The site posed a problem of mixed chemistry: a binder had to cover valine, leucine and aromatic side chains on the target's helices while accommodating the arginines and lysines beside them. The target was a bifunctional inhibitor/plant lipid transfer protein/seed storage helical domain-containing protein from rosids, possibly a single domain of it. Every structure and outcome here was computed, not measured in an assay.

Target sequence: MVACKNAVIIGGSPSAYCCQRVRVRHFECVCPYVTPKVATLIPIGRTIKQIEGCGRSVPRNFKCGSITTPP

Starting minibinder, 89 residues: MSEEMAEKILDEFEKELKKIAKNKKLSASIRLKLAIGLFIGNLSDVEEEYGEEALKQVGQRRVEKFDKIYDILQKEKEEEEEEEEEENN

Predicted starting complex, target first:
């Protein structure tokens, strides 16, 4: 996900290429590896906004490892 | 996937993590953010290129390598924050 580097650092809108990858990736496959340490580093609200801004729906109350999306 | 390929993928991941951790031009907080992006994206890249079974083969070992780097960078982040507080006192 190098193509999303600026979105990760700055929190702005992802590039078109980053969004292309975000829309098709099977993120659920990585959920077992989202440990408590990893979860503390993920700004979940900002990340959801970035994903939804790319046109991909994020389920509410979805548990992915140690993070859970808000209601 | 062969054990030789799995070791190569894990070594490449660890090398990139260490490169991020050594980039002292960036704060520890930013280096942590880069490391987490690399970790998540690299897991997803393994699934895409080599399939879910390959991801299961290397996934937990990548967690172990990330945890070591996390501990180092988190300690550096806390030390940087303490230094700022001491200067203001």
């Amino acid at each position: 996900m190098v193509a999303c580097k600026n979105a990760v650092i700055i929190g702005g809108s992802p590039s078109a290429y980053c969004c292309q990858r975000v829309r098709v990736r099977h993120f659920e496959c990585v959920c077992p590896y989202v440990t408590p340490k990893v979860a503390t580093l993920i700004p979940i609200g900002r990340t959801i906004k970035q994903i939804e801004g790319c046109g991909r729906s994020v389920p509410r109350n979805f548990k992915c490892g140690s993070i859970t999306t808000p209601p | 996937m062969s054990e030789e390929m799995a070791e190569k993928i894990l070594d490449e991941f660890e090398k990139e993590l260490k490169k991020i951790a050594k980039n002292k031009k960036l704060s520890a907080s930013i280096r942590l953010k880069l490391a987490i992006g690399l970790f998540i994206g690299n897991l997803s890249d393994v699934e895409e290129e080599y399939g879910e079974e390959a991801l299961k083969q290397v996934g937990q070992r990548r967690v172990e390598k990330f945890d070591k780097i996390y501990d180092i960078l988190q300690k550096e982040k806390e030390e940087e924050e303490e230094e700022e507080e001491e200067e203001n006192n």

The starting design used its second and third helices. Its Leu32, Ile36, Phe39, Phe66 and Tyr70 gathered around target Val38 and Leu41, while its Leu43, Leu55 and Val63 met target Tyr33. Its Asp45, Glu48 and Asp71 formed salt bridges. Below, residues belong to the binder unless marked as the target's.

## Trial 1: Positions 37, 38 and 40

Gly37Ala, Leu38Ala and Ile40Leu together were predicted to be neutral. Ala37 came just within reach of target Lys5 and Val8, and position 38 stayed out of contact. Leu40 grazed a wider stretch of hydrophobic surface than isoleucine had, without settling against it. The starting design remained the current lead.

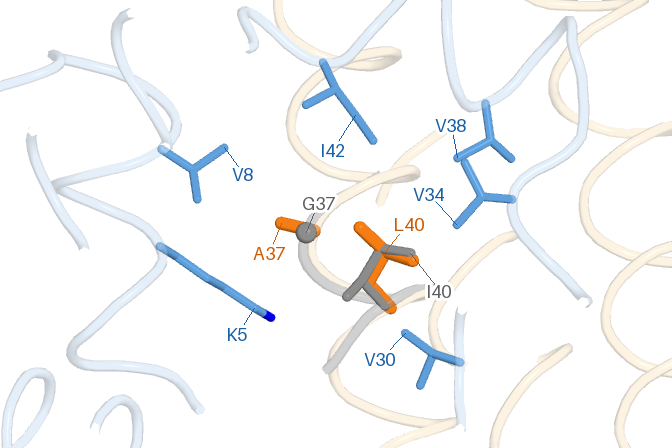
Ile40Leu and Gly37Ala near target Lys5, Val8, Val30, Val34, Val38 and Ile42, with old side chains gray, new ones orange and target residues blue. In every panel, a dashed line is a polar contact in that particular model; the discussion ignores those that don't recur across predictions.

## Trial 2: Positions 48, 55 and 56

With Glu48Asp, Leu55Met and Lys56Trp, computed binding fell sharply. No reliable pose emerged, so only the old contacts offered clues. Glu48 had paired with target Arg21 and Arg25, and Leu55 had rested against target Cys29 and Tyr33. Aspartate keeps the charge but may have lacked the reach, though the other swaps could equally have been responsible.

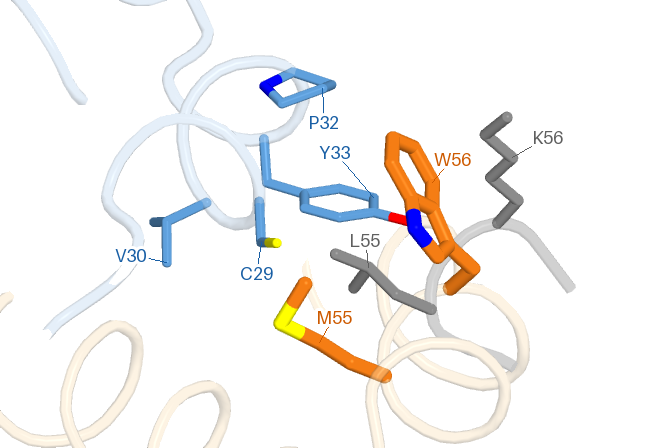
Leu55Met and Lys56Trp beside target Cys29, Val30, Pro32 and Tyr33.

## Trial 3: Positions 37, 44 and 67

Gly37Ala, Ser44Phe and Asp67Ser improved the modelled interface, and this design became the current lead. Ser44 had hydrogen-bonded to target Arg25, whereas phenylalanine lay against target Arg25, Phe27 and Val30. A ring plausibly suited that spot, since even arginine offers a greasy stem and a flat face.

The credit could not be divided, however. Ala37 now met target Val8, Ser67 hydrogen-bonded to target Lys37, and Tyr70 gained a hydrogen bond to target Thr40. Meanwhile Asp45 lost its salt bridge and Phe39 left target Tyr33.

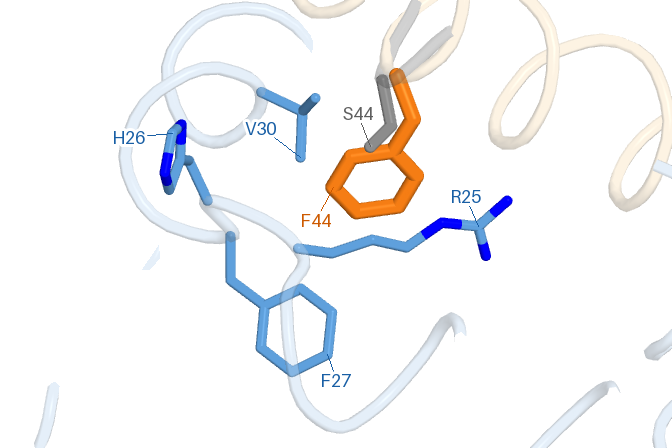
Ser44Phe among target Arg25, His26, Phe27 and Val30.

## Trial 4: Positions 45, 47 and 56

Asp45Trp, Glu47Tyr and Lys56Trp ranked far worse than the current lead. Tyr47 stayed against target His26 and Cys29 but lacked glutamate's hydrogen bond to the histidine, and Glu52 came off target Cys29. Neither tryptophan found a firm partner. The rings seemed to add bulk without useful packing, although these modest contact changes hardly explained so large a drop.

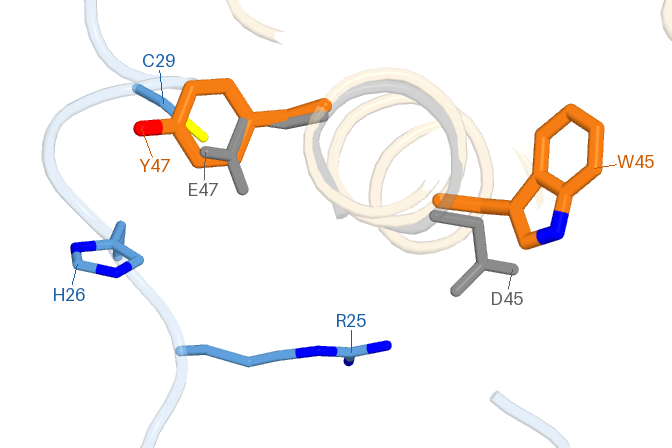
Glu47Tyr and Asp45Trp near target Arg25, His26 and Cys29.

## Trial 5: Positions 19, 34 and 85

After Lys19Ala, Leu34Gln and Glu85Gly, predicted affinity was higher, and all three swaps were carried forward. The contacts did not explain the gain. Position 19 in the first helix and position 85 in the third had no lasting contact with the target. Gln34 only brushed target Ile9, where leucine had leaned on target Lys5 and Ile9, so that packing appeared dispensable.

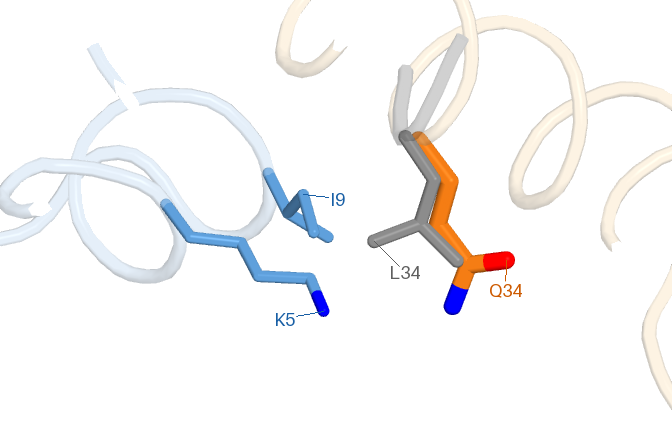
Leu34Gln next to target Lys5 and Ile9.

## Trial 6: Positions 43, 44 and 56

Leu43Ala, Phe44Glu and Lys56Gln were predicted to be strongly deleterious, and the binder could no longer be placed with confidence. Leu43 had covered target Val30 and Tyr33, with Phe44 alongside it, while Lys56 had been marginal. Shortening the leucine and replacing the ring with an acid probably stripped that patch of its hydrophobic cover, whatever attraction target Arg25 offered the glutamate.

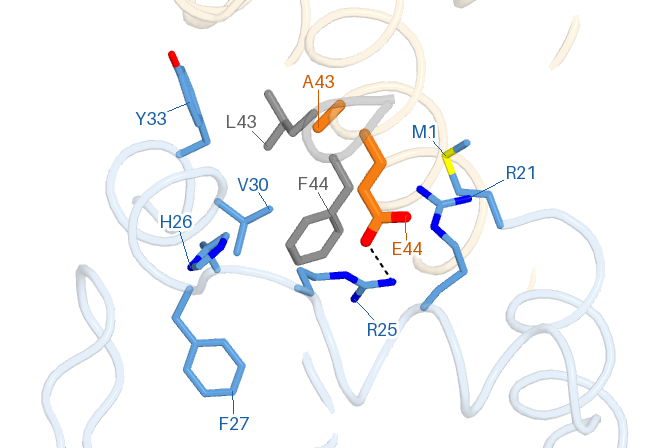
Phe44Glu and Leu43Ala with target residues including Arg25, Phe27, Val30 and Tyr33.

## Trial 7: Positions 43, 47 and 52

The combination of Leu43Ile, Glu47Leu and Glu52Asp ranked worse. Ile43 still met target Val30 and Tyr33. Leu47 kept contact with target Cys29 but could not hydrogen-bond to target His26, and the shorter Asp52 no longer reached target Cys29. Either loss, or isoleucine's different branching, might have contributed.

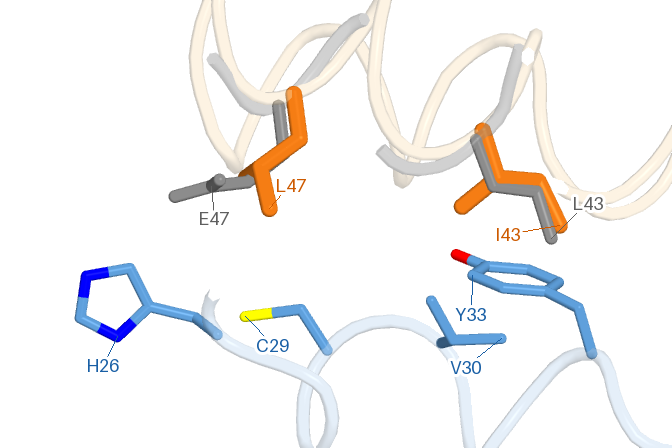
Leu43Ile and Glu47Leu beside target His26, Cys29, Val30 and Tyr33.

## Trial 8: Positions 41, 43 and 45

Gly41Trp, Leu43Trp and Asp45Ile sent computed binding steeply down and left no dependable pose. In the current lead, Gly41 lay just within reach of target Met1, and Asp45 had regained its salt bridge to target Arg25. Isoleucine removed that charge, and the tryptophans may have been too large for spaces that had held glycine and leucine.

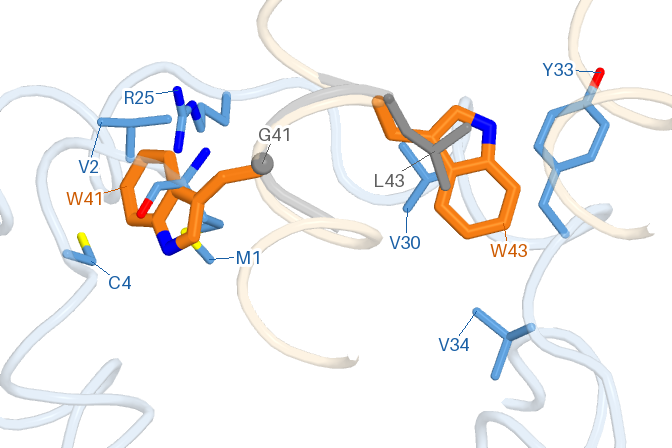
Gly41Trp and Leu43Trp laid onto the earlier design's pose, near target residues including Met1, Arg25, Val30 and Tyr33.

## Trial 9: Positions 32, 44 and 48

With Leu32Val, Phe44Tyr and Glu48Trp, the modelled interface deteriorated markedly. Tyr44 retained phenylalanine's partners and added target Cys29, but Val32 only skimmed target Leu41. Trp48 lay against target Arg21, giving up the salt bridges to target Arg21 and Arg25. Lost charge pairing was a plausible cause, though Glu52 also left target Cys29 and Tyr70 lost its hydrogen bond.

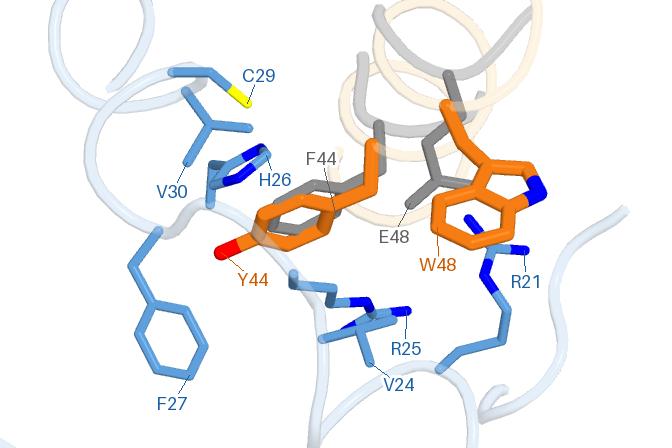
Phe44Tyr and Glu48Trp among target residues including Arg21, Arg25, Phe27, Cys29 and Val30.

## Trial 10: Positions 40, 44 and 70

Ile40Val, Phe44Leu and Tyr70Trp gave much lower predicted affinity. Val40 lost a faint contact with target Val38. Leu44 reached target Met1, Phe27 and Val30, but met target Arg25 through a backbone hydrogen bond instead of packing. Trp70 hydrogen-bonded to the backbone of target Lys37 rather than to target Thr40. Much of the contact survived, suggesting that exact shape mattered beyond hydrophobic character.

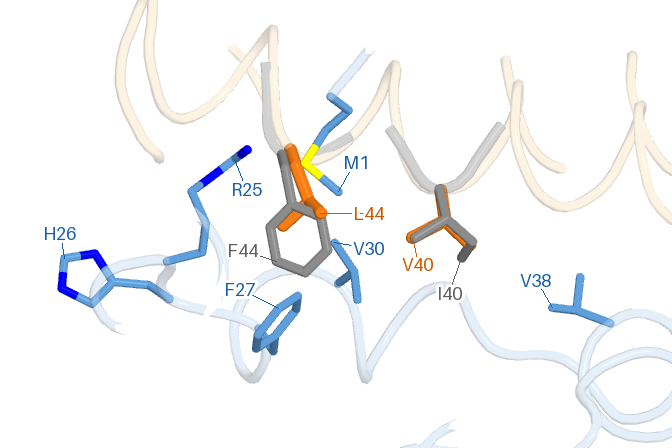
Phe44Leu and Ile40Val near target Met1, Arg25, His26, Phe27, Val30 and Val38.

## Trial 11: Positions 39, 44 and 71

Phe39His, Phe44Asp and Asp71Pro ranked far below the current lead, with no trustworthy placement of the binder. The swaps put polar groups where rings had covered target Val38, Phe27 and Val30, and removed the acid paired with target Lys37. Proline may also have distorted the third helix, since it cannot donate a backbone hydrogen bond.

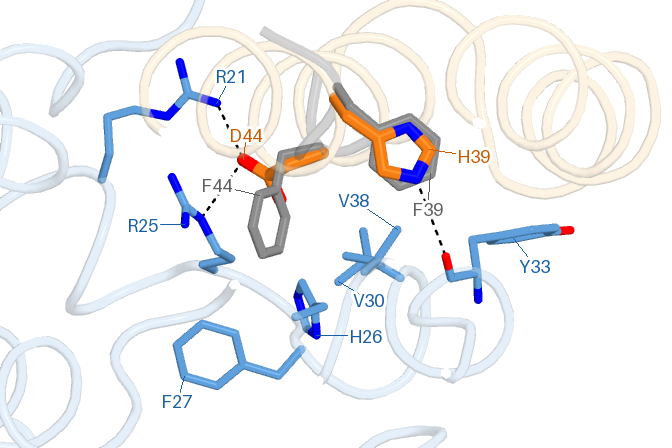
Phe44Asp and Phe39His with target residues including Arg25, Phe27, Val30, Tyr33 and Val38.

## Trial 12: Positions 32, 56 and 67

Leu32Ala, Lys56Met and Ser67Ala were predicted to be highly deleterious. Ala32 fell short of target Leu41, and Ala67 had no hydroxyl to offer target Lys37. Met56, like lysine, merely grazed target Tyr33. Gln60 also came off that tyrosine and Tyr70 lost its bond to target Thr40, so trimming the side chains may have loosened other parts of the interface.

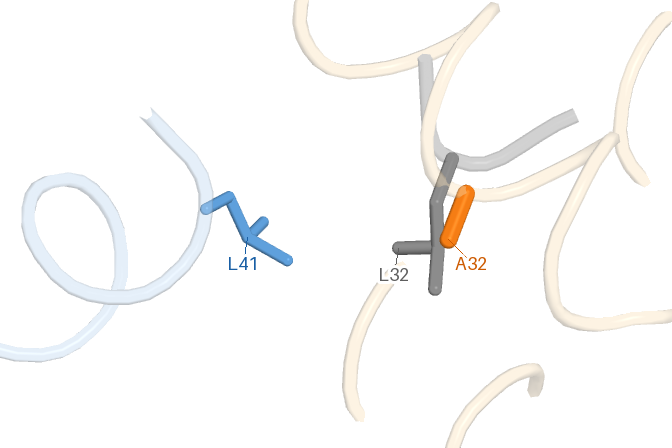
Leu32Ala beside target Leu41.

## Trial 13: Positions 34, 43 and 60

With Gln34Met, Leu43Ala and Gln60Met, computed binding went down. Ala43 kept only a glancing contact with target Val30, neither it nor Met60 held target Tyr33, and Ser67 lost its hydrogen bond. Met34 did settle against target Ile9, and Phe39 against target Tyr33, but these gains apparently did not compensate.

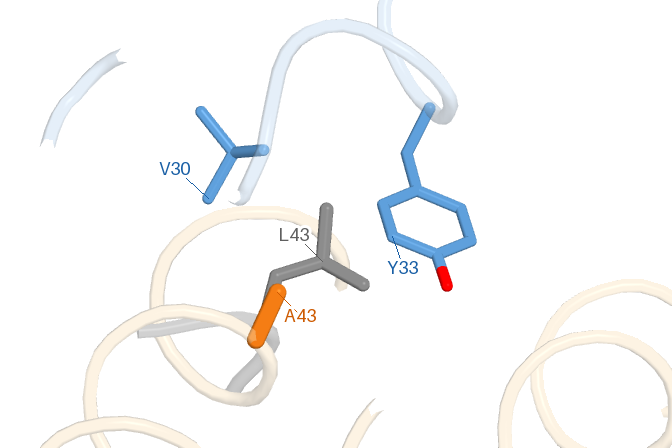
Leu43Ala near target Val30 and Tyr33.

## Trial 14: Positions 32, 43 and 60

Leu32Glu, Leu43Phe and Gln60Gly lowered predicted affinity greatly and left the pose uncertain. Glutamate put a charge where leucine had met target Leu41, and glycine removed a side chain that had rested on target Tyr33. Phenylalanine kept position 43 hydrophobic, but its broad, rigid ring may have fitted poorly.

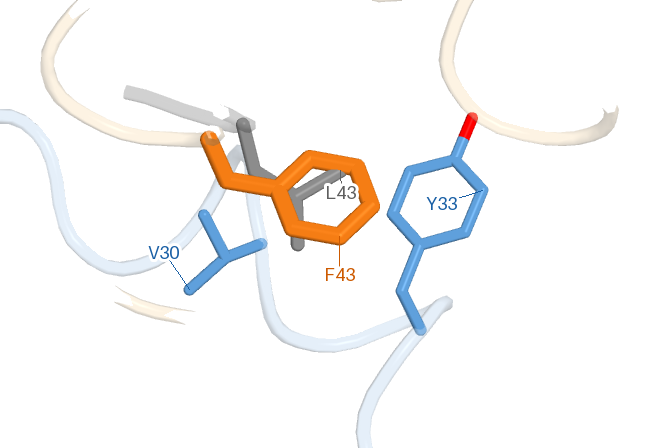
Leu43Phe beside target Val30 and Tyr33.

## Trial 15: Positions 39, 66 and 70

Phe39Tyr, Phe66Leu and Tyr70Glu made the modelled interface much poorer. Tyr39 gained packing against target Tyr33 and a hydrogen bond to its backbone, while Gln60 and Val63 lost their hold on that residue. Leu66 scarcely reached target Val38, and both it and Glu70 left target Leu41. Glu70 stayed against target Lys37 without forming a salt bridge. Uncovering this hydrophobic surface was a likely cost.

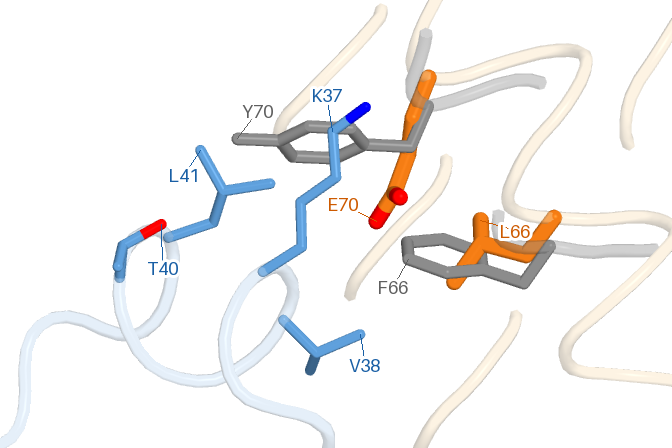
Tyr70Glu and Phe66Leu near target Lys37, Val38, Thr40 and Leu41.

## Trial 16: Positions 47, 61 and 86

Glu47Leu, Arg61Glu and Glu86Gly were predicted to be beneficial, and all three entered the current lead. Leu47 stayed on target Cys29 and gave up the hydrogen bond to target His26. Leu55 left target Cys29 and gained a backbone hydrogen bond to target Tyr33.

Positions 61 and 86 made no persistent contact, so the source of the gain was unclear. Glu47Leu had also been part of the design that ranked worse in trial 7, a reminder that a group's outcome need not reflect each swap within it.

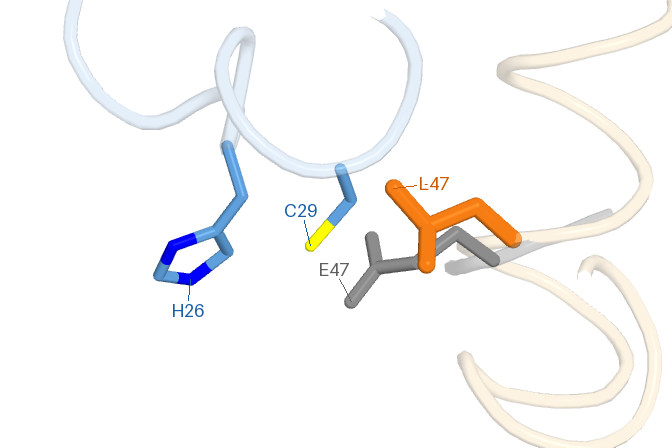
Glu47Leu next to target His26 and Cys29.

## Trial 17: Positions 33, 37 and 48

Lys33Gln, Ala37Tyr and Glu48Leu ranked far worse, and the binder shifted on the target. Tyr37 met target Ile10 and Leu41, whereas alanine had sat against target Val8 and Ile9. Leu48 found broad new packing but could not form salt bridges. New contacts elsewhere came at the expense of those made by Leu32, Phe39 and Leu43. Bulk at 37 or lost charge at 48 could have driven the move.

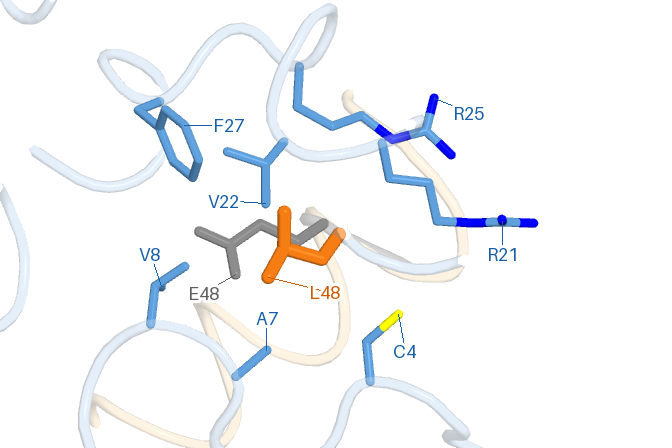
Glu48Leu, with the old binder laid onto the new pose, among target residues including Cys4, Val8, Arg21, Arg25 and Phe27.

## Trial 18: Positions 48, 56 and 70

After Glu48Arg, Lys56Ile and Tyr70Phe, computed binding dropped heavily and no convincing pose remained. Arginine reversed the charge that had paired with target Arg21 and Arg25, making repulsion a reasonable suspect. Phe70 also lacked the hydroxyl for bonding to target Thr40, so the reversal could not take sole blame.

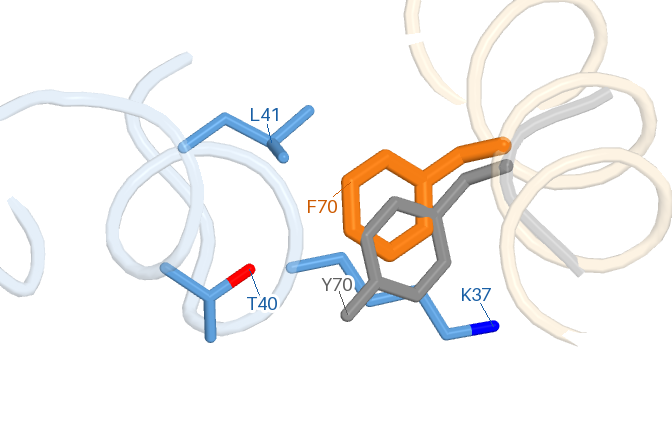
Tyr70Phe laid onto the earlier design's pose, beside target Lys37, Thr40 and Leu41.

## Trial 19: Positions 34, 44 and 47

Gln34Leu, Phe44Ser and Leu47Glu restored three starting residues, and predicted affinity was far lower. Ser44 and Glu47 recovered their hydrogen bonds to target Arg25 and His26, respectively, and Leu34 returned to target Ile9. However, the ring's packing on target Phe27 and Val30 disappeared, Ala37 left target Ile9, and Phe66 left target Leu41. This supported a role for Phe44 without isolating it.

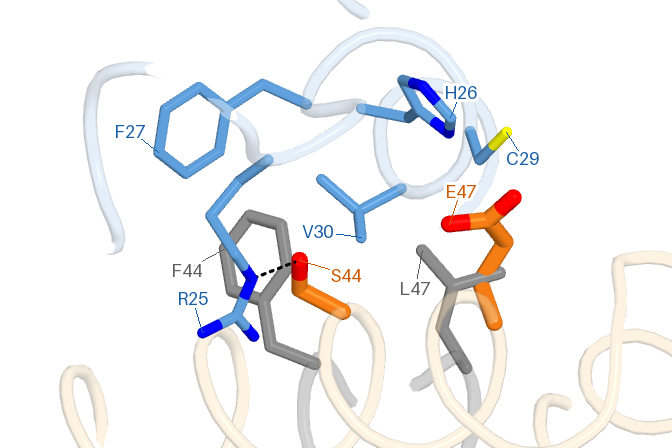
Phe44Ser and Leu47Glu among target Arg25, His26, Phe27, Cys29 and Val30.

## The resulting design

The best design came from trial 16. It ranked far better than the start and had a confidently predicted interface. It carried Gly37Ala, Ser44Phe and Asp67Ser from trial 3, Lys19Ala, Leu34Gln and Glu85Gly from trial 5, and Glu47Leu, Arg61Glu and Glu86Gly from trial 16.

Final sequence: MSEEMAEKILDEFEKELKAIAKNKKLSASIRLKQAIALFIGNLFDVLEEYGEEALKQVGQERVEKFSKIYDILQKEKEEEEEEEGGENN

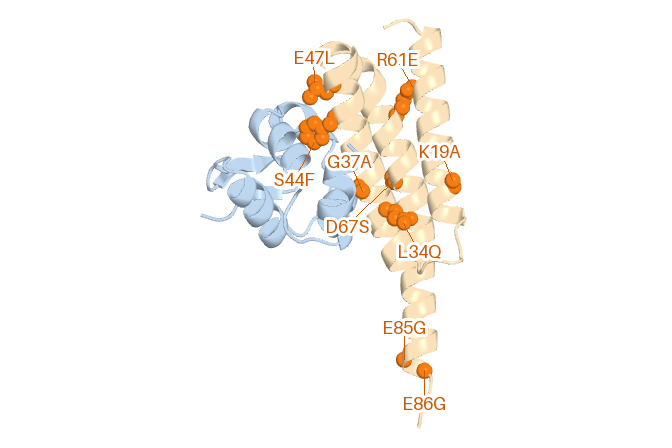
The whole final complex, with the target pale blue, the binder pale orange and side chains that differ from the start as orange spheres.

## What this target wants from a binder

The predictions favored hydrophobic cover over two neighboring patches. On one, Phe44 lay against target Arg25, Phe27 and Val30, and the medium-sized Leu43 spanned target Val30 and Tyr33, with Leu55 and Val63 also meeting that tyrosine. On the other, aliphatic Leu32 and Ile36 and aromatic Phe39, Phe66 and Tyr70 surrounded target Val38 and Leu41. A small alanine at 37 fitted against target Val8 and Ile9.

Around this packing, the favored designs supplied polar partners: glutamate at 48 for target Arg21 and Arg25, Ser67 and Asp71 for target Lys37, and Tyr70 for target Thr40. The hydrogen bond from position 47 to target His26 appeared expendable.

The predictions went against designs that replaced Phe44, resized or reshaped Leu43, shortened or charged Leu32, altered Glu48 or Tyr70, or put large rings at marginal positions such as 41, 45 and 56. Because swaps always came in groups, these preferences remained inferences, best supported at 43, 44 and 48, where several different replacements pointed the same way.